Scientist: The target is the CHRD domain-containing protein from Aurantiacibacter atlanticus, possibly just one domain of it: MVLAQPVMAQQSVFIGVPMFSEYVPGNGGQENAAGDFDSEFDSANSRICYYLELNGVRNPIGLAIHRGEEGENGPQVVSLTLPNSPDEETCVTVDGDLIAEMAGARDDFYIIVTTPGNSDGAIRGQLSH

The starting antibody Fv, numbered sequentially along each chain, is: VH: QVQLLESGAVLARPGTSVKISCKASGFTFTMRSPHWVKQRPGQGLEWIGGNDHDYRPAMYDPKFQGRVTITADTSTSTVFMELSSLRSEDTAVYYCARNGLLGFNYWGQGTLVTVSS VL: DIQMTQSPSSLSASVGDRVTITCKASQDIRNYVSWYQQKPEKAPKSLIYYAHLRTDGVPSRFSGSGSGTDYTLTISSLQPEDFATYYCLQHYSIPGTFGGGTKVEIK

The predicted pose of the binder on its target:
């Protein structure tokens, strides 16, 4: 009997996402806010690990990945944990097939940081950036 | 907090090699590997090379064709630049800088390399 | 490669003057331009990123503007500590390229 590794098993993919208020549709973002999301998408281990650096974002309360093209709002597909500091690596468990989909179709997904005043995101960036 | 600490000044002879280092802390090294920037005395800044997490292997400015090798040791969060076949025009300060998606927002203190006979 | 043409190469101005430095890219860089200040024998310091956003701790007299291929750094009221050389950088595509620099001298 021969068992082969599935061909679709992937190595980790590193995804960096600059986020800006200007990318939030309808001028919904927080003026002069920006951020960096640096991540490793590990579909084989069902894991996304990341660092988040924020500049000028007031009262961040959420970090999430949504399905949607540039200029469109769409449904949340991943809830991420807001790191306590830019020095903290944070990891969340995410379905491996979803990780692979996001890594393979980066233009179709975006990340947001939400605040009480900016429910569609204070800052936003496409995974393809 | 992000810190980049470069190795000390080097005096080298023409035709030899130099290897300098940049130790990083305060971020995941494999996601934001530092890049290298050259500045000759009294001159401007020029990018040498670096790794982007979307580009493997490292990318280099063609001007350093075949003479520069950028490597990393993730266990110590240290990036290295080796420059071979040294020439007098390689006398410069070499900065490491974290490649952020917002530009080069953190810089090392610079390593002076002096190439003289 | 994207070329960055920075002007002027040097200028001399008085304390309180408005100073304008420009960079022109050889193609659209979608605001992926950053500005740096370098004082003698020091590492560069980030001032502006994404064409117009100030790096944390940078005085409000520094501002950036522009779009497409044409970008500007402005110092609204020059101070003695602003004596330095200024560089733009495009980081839209690899290789990243710096402008040639602008040396600002205070009269």
């Amino acid at each position: 009997m021969v068992l082969a590794q599935p061909v679709m098993a992937q190595q980790s993919v590193f995804i960096g996402v600059p986020m800006f208020s200007e990318y939030v549709p309808g001028n919904g973002g927080q003026e002069n806010a920006a951020g960096d999301f640096d991540s490793e998408f590990d579909s084989a281990n069902s894991r996304i690990c990341y660092y988040l650096e924020l500049n000028g974002v007031r009262n961040p309360i959420g970090l999430a990945i949504h399905r949607g093209e540039e200029g469109e709002n769409g449904p949340q597909v991943v809830s991420l944990t807001l790191p306590n500091s830019p020095d903290e690596e944070t990891c969340v468990t995410v379905d491996g097939d979803l990780i692979a989909e996001m890594a393979g179709a980066r233009d179709d997904f975006y990340i947001i940081v939400t605040t009480p005043g900016n429910s569609d995101g204070a800052i936003r960036g496409q995974l393809s950036h | 907090q992000v810190q980049l600490l470069e190795s000390g000044a080097v005096l080298a002879r023409p035709g030899t090699s130099v290897k300098i280092s940049c130790k990083a802390s305060g971020f995941t090294f494999t996601m934001r590997s530092p890049h290298w920037v050259k500045q000759r005395p009294g001159q401007g800044l020029e990018w040498i090379g670096g790794n982007d997490h979307d580009y493997r292997p490292a990318m280099y400015d063609p001007k350093f064709q075949g003479r520069v090798t950028i490597t990393a040791d993730t266990s110590t969060s240290t990036v290295f630049m080796e420059l071979s076949s040294l020439r007098s025009e390689d006398t410069a300060v070499y900065y490491c800088a974290r490649n952020g998606l917002l530009g080069f927002n953190y810089w090392g203190q610079g390593t002076l390399v002096t190439v003289s006979s | 490669d994207i070329q960055m043409t920075q002007s002027p190469s040097s200028l001399s101005a008085s304390v309180g003057d408005r100073v304008t430095i420009t960079c022109k890219a050889s193609q659209d860089i979608r605001n992926y331009v950053s500005w740096y200040q370098q004082k003698p024998e020091k590492a560069p310091k980030s001032l502006i990123y994404y064409a117009h956003l100030r790096t944390d701790g940078v005085p409000s007299r520094f501002s950036g503007s522009g779009s497409g291929t044409d970008y500007t750094l402005t110092i609204s009221s020059l101070q003695p500590e602003d004596f330095a050389t200024y560089y733009c950088l495009q980081h839209y595509s690899i290789p990243g390229t710096f402008g040639g620099g602008t040396k600002v001298e205070i009269k």

Colleague: Every structure and outcome here is a model's prediction, and none is an experimental measurement.

Scientist: Will heavy p.Asn105Tyr/light p.Tyr50Arg let the binder engage the target more strongly?

Colleague: No, less strongly, by prediction. In CDR-L2, Arg50 still rests on target Phe20 but trades a hydrogen bond to target Tyr23 for a salt bridge with Glu22. Light Tyr32 and His52 also lose hydrogen bonds, while heavy 105 stays marginal. The new charge pair apparently cannot replace that network, so the start remains the incumbent.

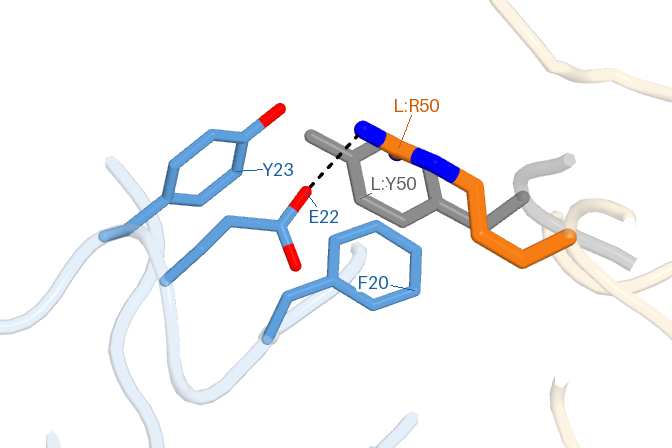
Light p.Tyr50Arg beside target Phe20, Glu22 and Tyr23, with the old side chain gray, the new one orange and target residues blue. Each close-up shows one of several predicted models, with close polar atoms joined by dashes; the text goes by what most predictions agree on, which may be fewer bonds.

Scientist: Does binding get worse or better with heavy p.Thr30Lys/p.Asp54Asn?

Colleague: Better, the model predicts. In CDR-H1, Lys30 gives up threonine's packing on target Phe14 and forms salt bridges with Glu40 and Glu89. In CDR-H2, Asn54 loses the bridge to target Arg106. Both edits make the binder more positive, which plausibly suits this acidic surface. The pair becomes the incumbent.

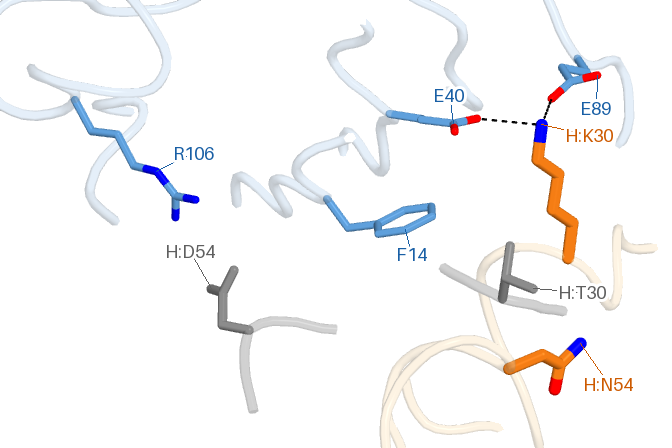
Heavy p.Thr30Lys/p.Asp54Asn with target Phe14, Glu40, Glu89 and Arg106.

Scientist: Is heavy p.Gly26Ser/p.Thr28Arg/p.Arg32Asn an upgrade?

Colleague: No, more of a predicted sidegrade, and the incumbent stays. Within CDR-H1, Asn32 loses arginine's salt bridges to target Asp38 and Glu53, but Arg28 reaches both, plus Asp36, while still packing on Tyr51. Ser26 makes no lasting contact. The charge seems simply to change address.

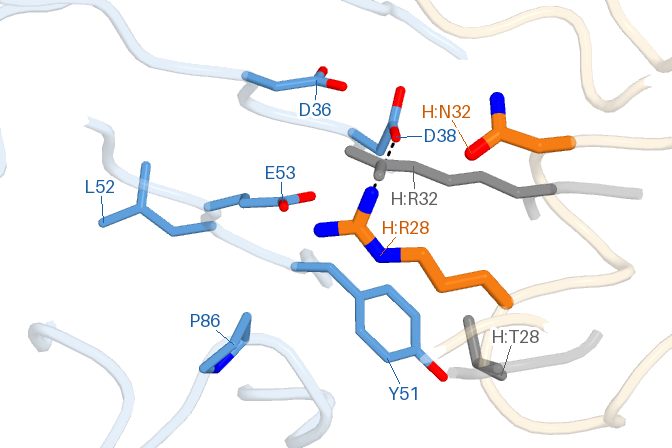
Heavy p.Thr28Arg/p.Arg32Asn with target Asp36, Asp38, Tyr51 and Glu53.

Scientist: If heavy p.Leu102Val/light p.Tyr50Ser went in, would the complex be more or less stable?

Colleague: Far less stable, as modelled. Heavy Leu102, in CDR-H3, and light Tyr50 both cover target Phe20. Their smaller replacements leave it, and the pose shifts: Val102 meets target Glu53 and Pro86, and Ser50 hydrogen-bonds to Glu53 and Asn55. Heavy Arg98 loses its bridge to Glu53. Shrinking both probably removes an anchor, and neither edit is kept.

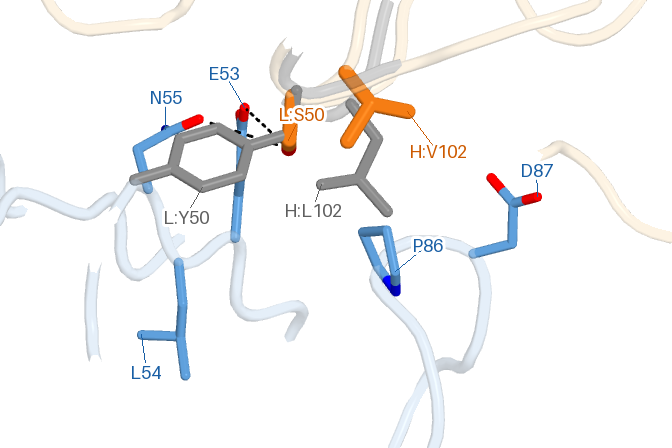
Heavy p.Leu102Val/light p.Tyr50Ser near target Glu53, Asn55 and Pro86, with the old binder laid onto the new pose.

Scientist: Any binding benefit from heavy p.Leu101Met/p.Leu102Thr?

Colleague: No predicted benefit, no harm. Met101 lets go of target Gly16 and Val17 but keeps Pro18 and the backbone hydrogen bond to Asp36. Thr102 loses leucine's packing on target Phe20 and Asp36. Neither leucine looks essential, and the incumbent stands.

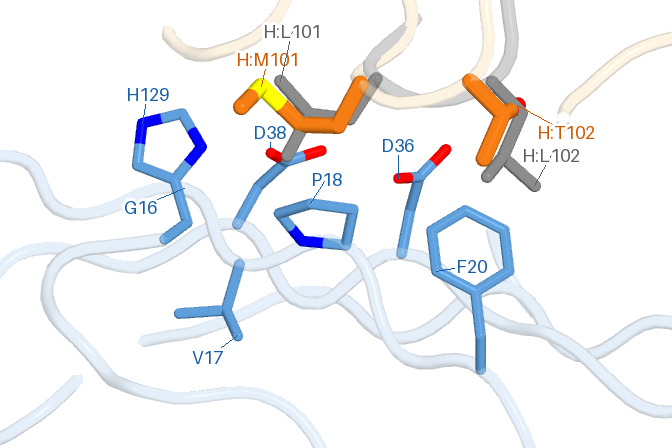
Heavy p.Leu101Met/p.Leu102Thr with target Gly16, Val17, Pro18, Phe20 and Asp36.

Scientist: Will heavy p.Gly26Asn/p.Leu102Phe/light p.Tyr32Arg make the binder engage more strongly?

Colleague: No, the prediction is weaker engagement, so we keep the incumbent. Phe102 leaves target Phe20 to spread over Ala34, Gly35, Asp36 and Glu53, and Asn26 only grazes Asp87. In CDR-L1, Arg32 abandons tyrosine's packing on target Pro18 and Phe20. Losing that ring may be the cost, though the edits aren't separated.

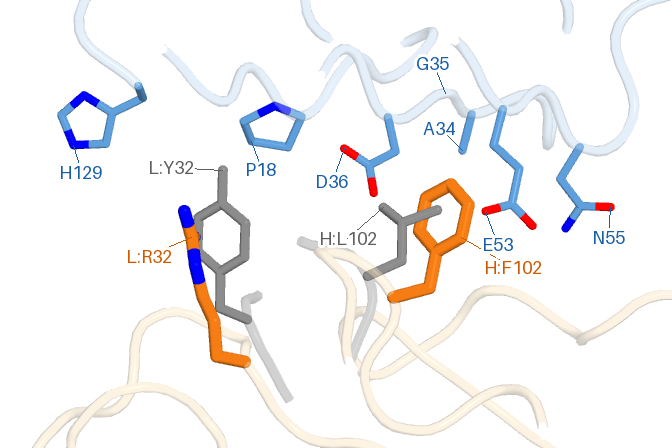
Heavy p.Leu102Phe/light p.Tyr32Arg with target Pro18, Ala34, Gly35, Asp36 and Glu53.

Scientist: Is binding worse or better with heavy p.Gly100Arg/p.Leu102Asn?

Colleague: Most likely neither, by prediction. Where glycine only brushes target Asp36, Arg100 forms salt bridges with Asp36, Asp38 and Glu53. Asn102 loses leucine's packing. The two may cancel, or the extra charge may add little where heavy Arg32 and Arg98 already serve. The incumbent is unchanged.

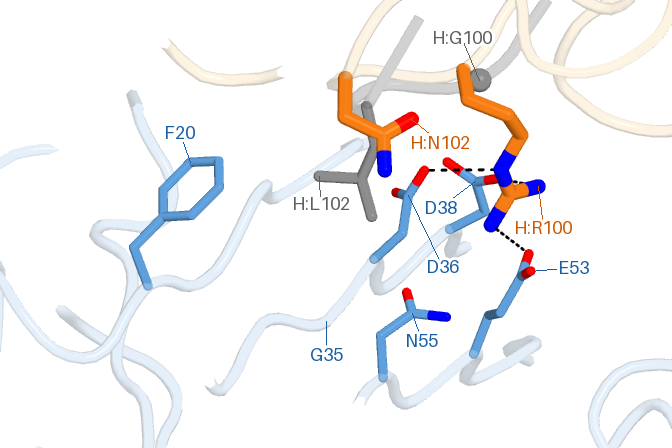
Heavy p.Gly100Arg/p.Leu102Asn with target Phe20, Asp36, Asp38 and Glu53.

Scientist: Is heavy p.Met31Tyr/light p.Leu53Trp an upgrade?

Colleague: No, a large predicted downgrade, and it is dropped. Heavy Met31 lies against target Asp38, Ser39, Glu40, Cys49 and Tyr51. Tyr31 keeps part of that and adds hydrogen bonds to Glu89 and the Cys49 backbone, while light Trp53 retains target Phe20 and Asn32. Heavy Arg32 loses its packing on Asp38. These contacts don't explain so large a fall, though the rigid rings may fit poorly.

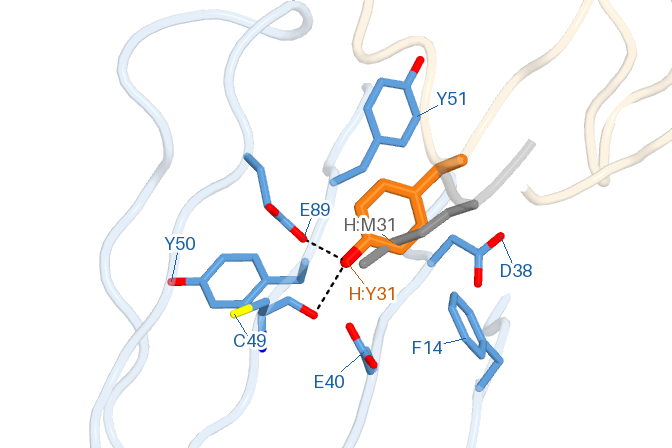
Heavy p.Met31Tyr with target Asp38, Glu40, Cys49, Tyr51 and Glu89.

Scientist: With heavy p.Tyr55Asn/p.Gly100Ser/light p.Asn31Lys, would the complex be more or less stable?

Colleague: More stable, the model says, and this becomes the incumbent. Heavy Asn55 gives up tyrosine's packing on target Phe14, but Ser100 adds a hydrogen bond to Asp36. Light Lys31, replacing an idle asparagine, pairs with target Glu22, which now bonds to light Tyr50 instead of His52. Partners for those carboxylates may help, but the credit belongs to the trio.

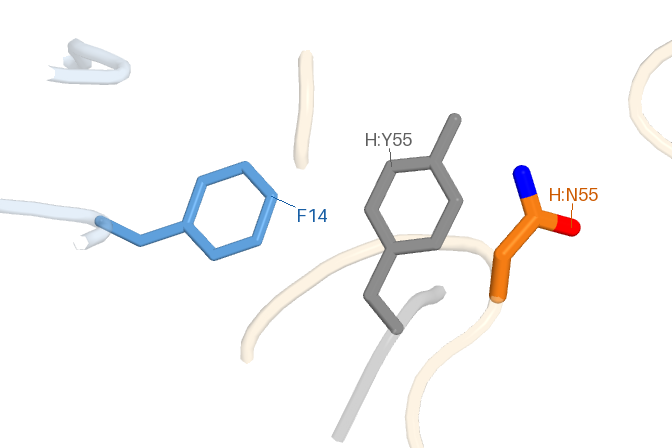
Heavy p.Tyr55Asn beside target Phe14.

Scientist: Any binding benefit from heavy p.Leu101Ser/p.Leu102Phe?

Colleague: Yes, a predicted benefit, and both edits join the incumbent. Ser101 sheds target Gly16 and Val17, keeps Pro18 and the backbone bond to Asp36, and adds a side-chain bond to Asp36 as Ser100 loses its own. Phe102 moves from target Phe20 onto Ala34, Gly35, Asp36, Glu53 and Asn55, where small residues plausibly leave room for a flat ring. The earlier Phe102 variant fares worse, so its company seems to matter.

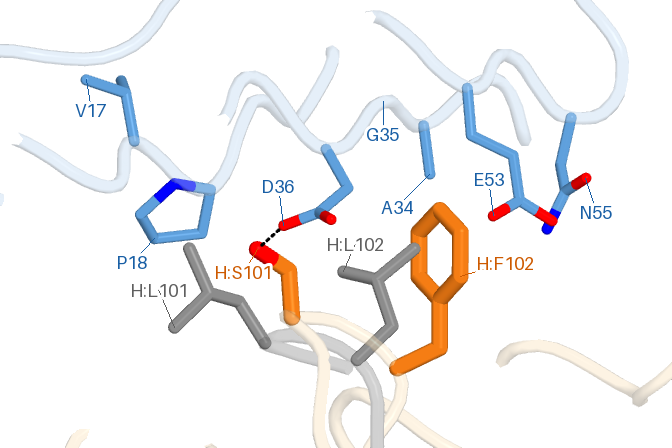
Heavy p.Leu101Ser/p.Leu102Phe with target Pro18, Ala34, Gly35, Asp36, Glu53 and Asn55.

Scientist: Will heavy p.Phe102Ile/light p.Tyr49Phe let it engage more strongly?

Colleague: No, much less strongly in the model, so the incumbent holds. Ile102 loses the ring's broad footprint and only skims target Asn55. In the light framework, Phe49 still packs on target Phe20 and Ala34 but lacks the hydroxyl that bonds to Asn55. Both edits loosen the same patch, which may explain the size of the drop.

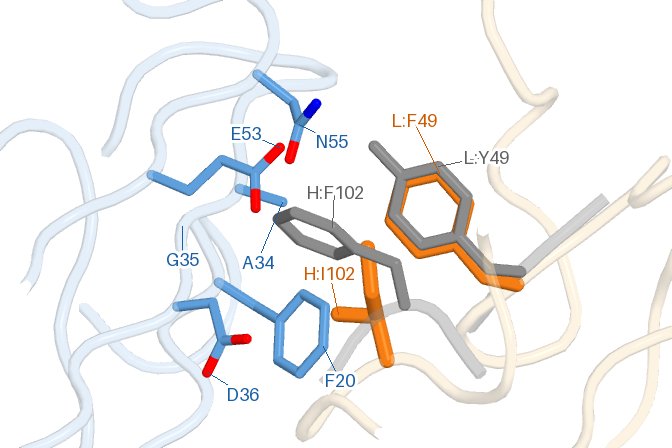
Heavy p.Phe102Ile/light p.Tyr49Phe with target Phe20, Ala34, Gly35, Asp36 and Asn55.

Scientist: Does binding get worse or better with heavy p.Asn99Val/light p.Tyr32Phe?

Colleague: Most likely neither, as computed, and we stay with the incumbent. Heavy 99 has no settled contact either way. Light Phe32 loses the hydrogen bond to target Tyr23, keeps Pro18 and Phe20, and adds His129. Alongside the arginine variant there, this suggests the ring matters more than its hydroxyl.

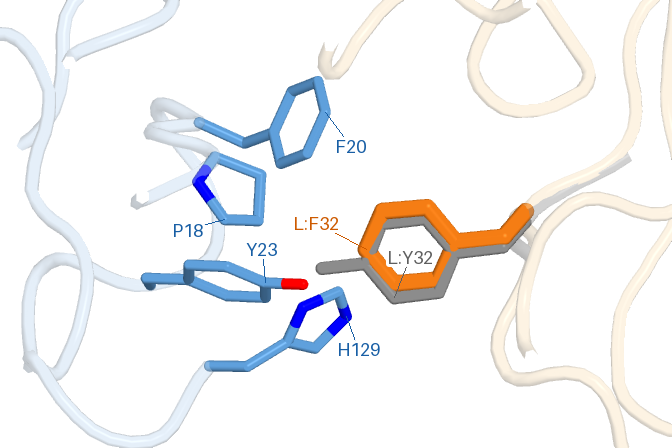
Light p.Tyr32Phe with target Pro18, Phe20, Tyr23 and His129.

Scientist: Is heavy p.Arg32Lys/p.Arg98Gln/light p.Arg30Trp an upgrade?

Colleague: No, a predicted downgrade, and it isn't kept. Heavy Lys32 still touches target Asp38 but loses the salt bridges to it and Asp36. Gln98 loses target Glu53, and light Trp30 loses Glu70. Unlike the earlier removal of heavy Arg32, no new arginine steps in, so the acids probably go short of partners.

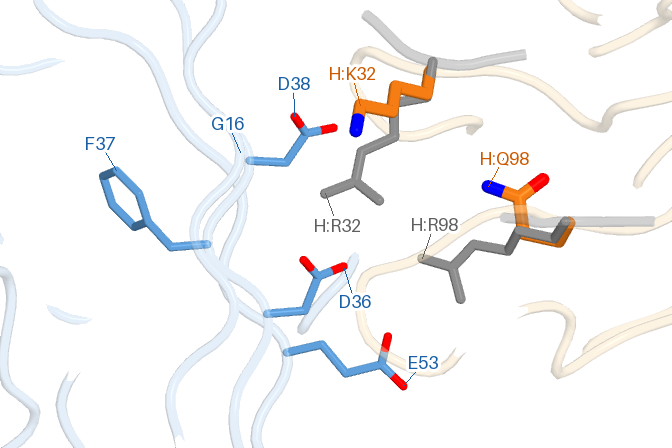
Heavy p.Arg32Lys/p.Arg98Gln with target Asp36, Asp38 and Glu53.

Scientist: If light p.Arg30Tyr/p.Tyr50Ile/p.Leu53Val went in, would the complex be more or less stable?

Colleague: Far less stable, by prediction, leaving the incumbent in place. Tyr30 loses the bridge to target Glu70. Ile50 keeps target Phe20 but cannot make tyrosine's hydrogen bonds to Glu22 and Tyr23, and the shorter Val53 withdraws from Phe20 and Asn32. Every variant replacing light Tyr50 does worse, though always alongside other edits.

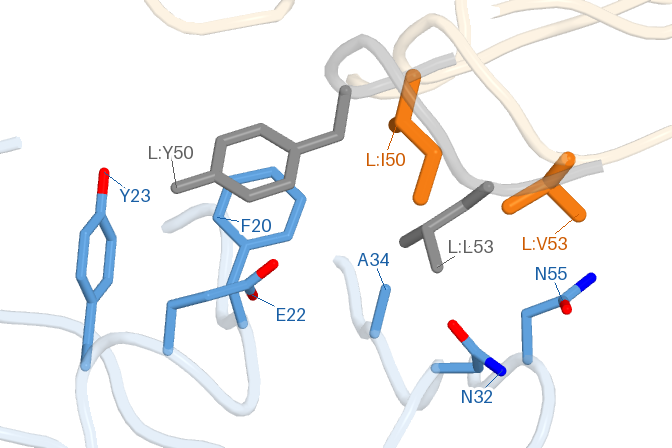
Light p.Tyr50Ile/p.Leu53Val with target Phe20, Glu22, Tyr23 and Asn32.

Scientist: Any binding benefit from heavy p.Phe27Met/light p.Lys31Asn?

Colleague: No benefit, no harm predicted, so the incumbent stays. Heavy Met27 loses only a glancing touch on target Asp87. Light Asn31 gives up the Glu22 salt bridge, and light Tyr50 loses its hydrogen bonds, but light His52 bonds to Glu22 again. That salt bridge therefore looks dispensable.

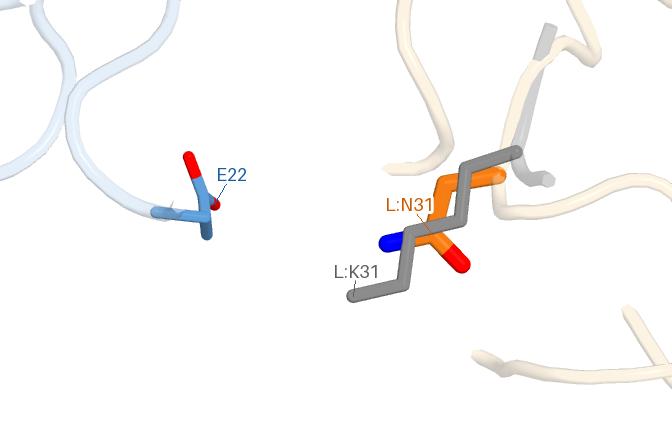
Light p.Lys31Asn beside target Glu22.

Scientist: Which design is best overall?

Colleague: The one carrying heavy p.Thr30Lys/p.Asp54Asn/p.Tyr55Asn/p.Gly100Ser/p.Leu101Ser/p.Leu102Phe/light p.Asn31Lys. It is predicted to bind far better than the start, with a confidently modelled interface: VH: QVQLLESGAVLARPGTSVKISCKASGFTFKMRSPHWVKQRPGQGLEWIGGNDHNNRPAMYDPKFQGRVTITADTSTSTVFMELSSLRSEDTAVYYCARNSSFGFNYWGQGTLVTVSS VL: DIQMTQSPSSLSASVGDRVTITCKASQDIRKYVSWYQQKPEKAPKSLIYYAHLRTDGVPSRFSGSGSGTDYTLTISSLQPEDFATYYCLQHYSIPGTFGGGTKVEIK

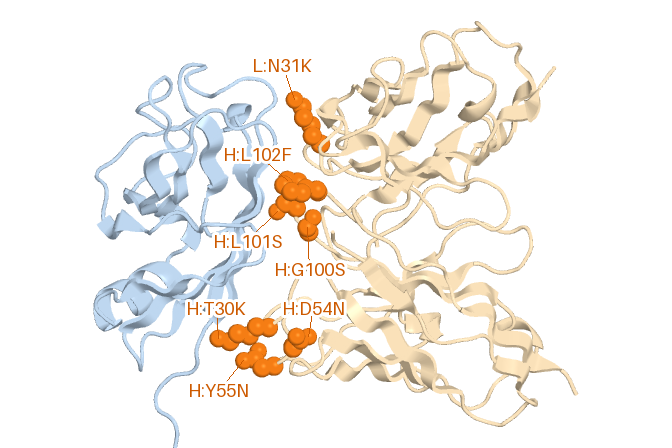
The whole final complex, with the target pale blue, the binder pale orange and side chains that differ from the start as orange spheres.

Scientist: What does this target want from a binder?

Colleague: The predictions favor positive side chains facing its acids: heavy Lys30 at target Glu40 and Glu89, heavy Arg32 at Asp36 and Asp38, heavy Arg98 at Glu53, and light Arg30 at Glu70. They favor flexible heavy Met31 against target Tyr51, and small, polar heavy Ser101 paired with aromatic Phe102 along target Ala34 to Asp36. Around target Phe20, they favor a ring at light 32, tyrosines at light 49 and 50, and leucine at light 53.

They argue against stripping arginines without replacement, thinning the cover over target Phe20, or enlarging heavy 31 and light 53 together, and extra salt bridges don't guarantee a gain. Since these edits all come in groups, each single-position preference remains an inference.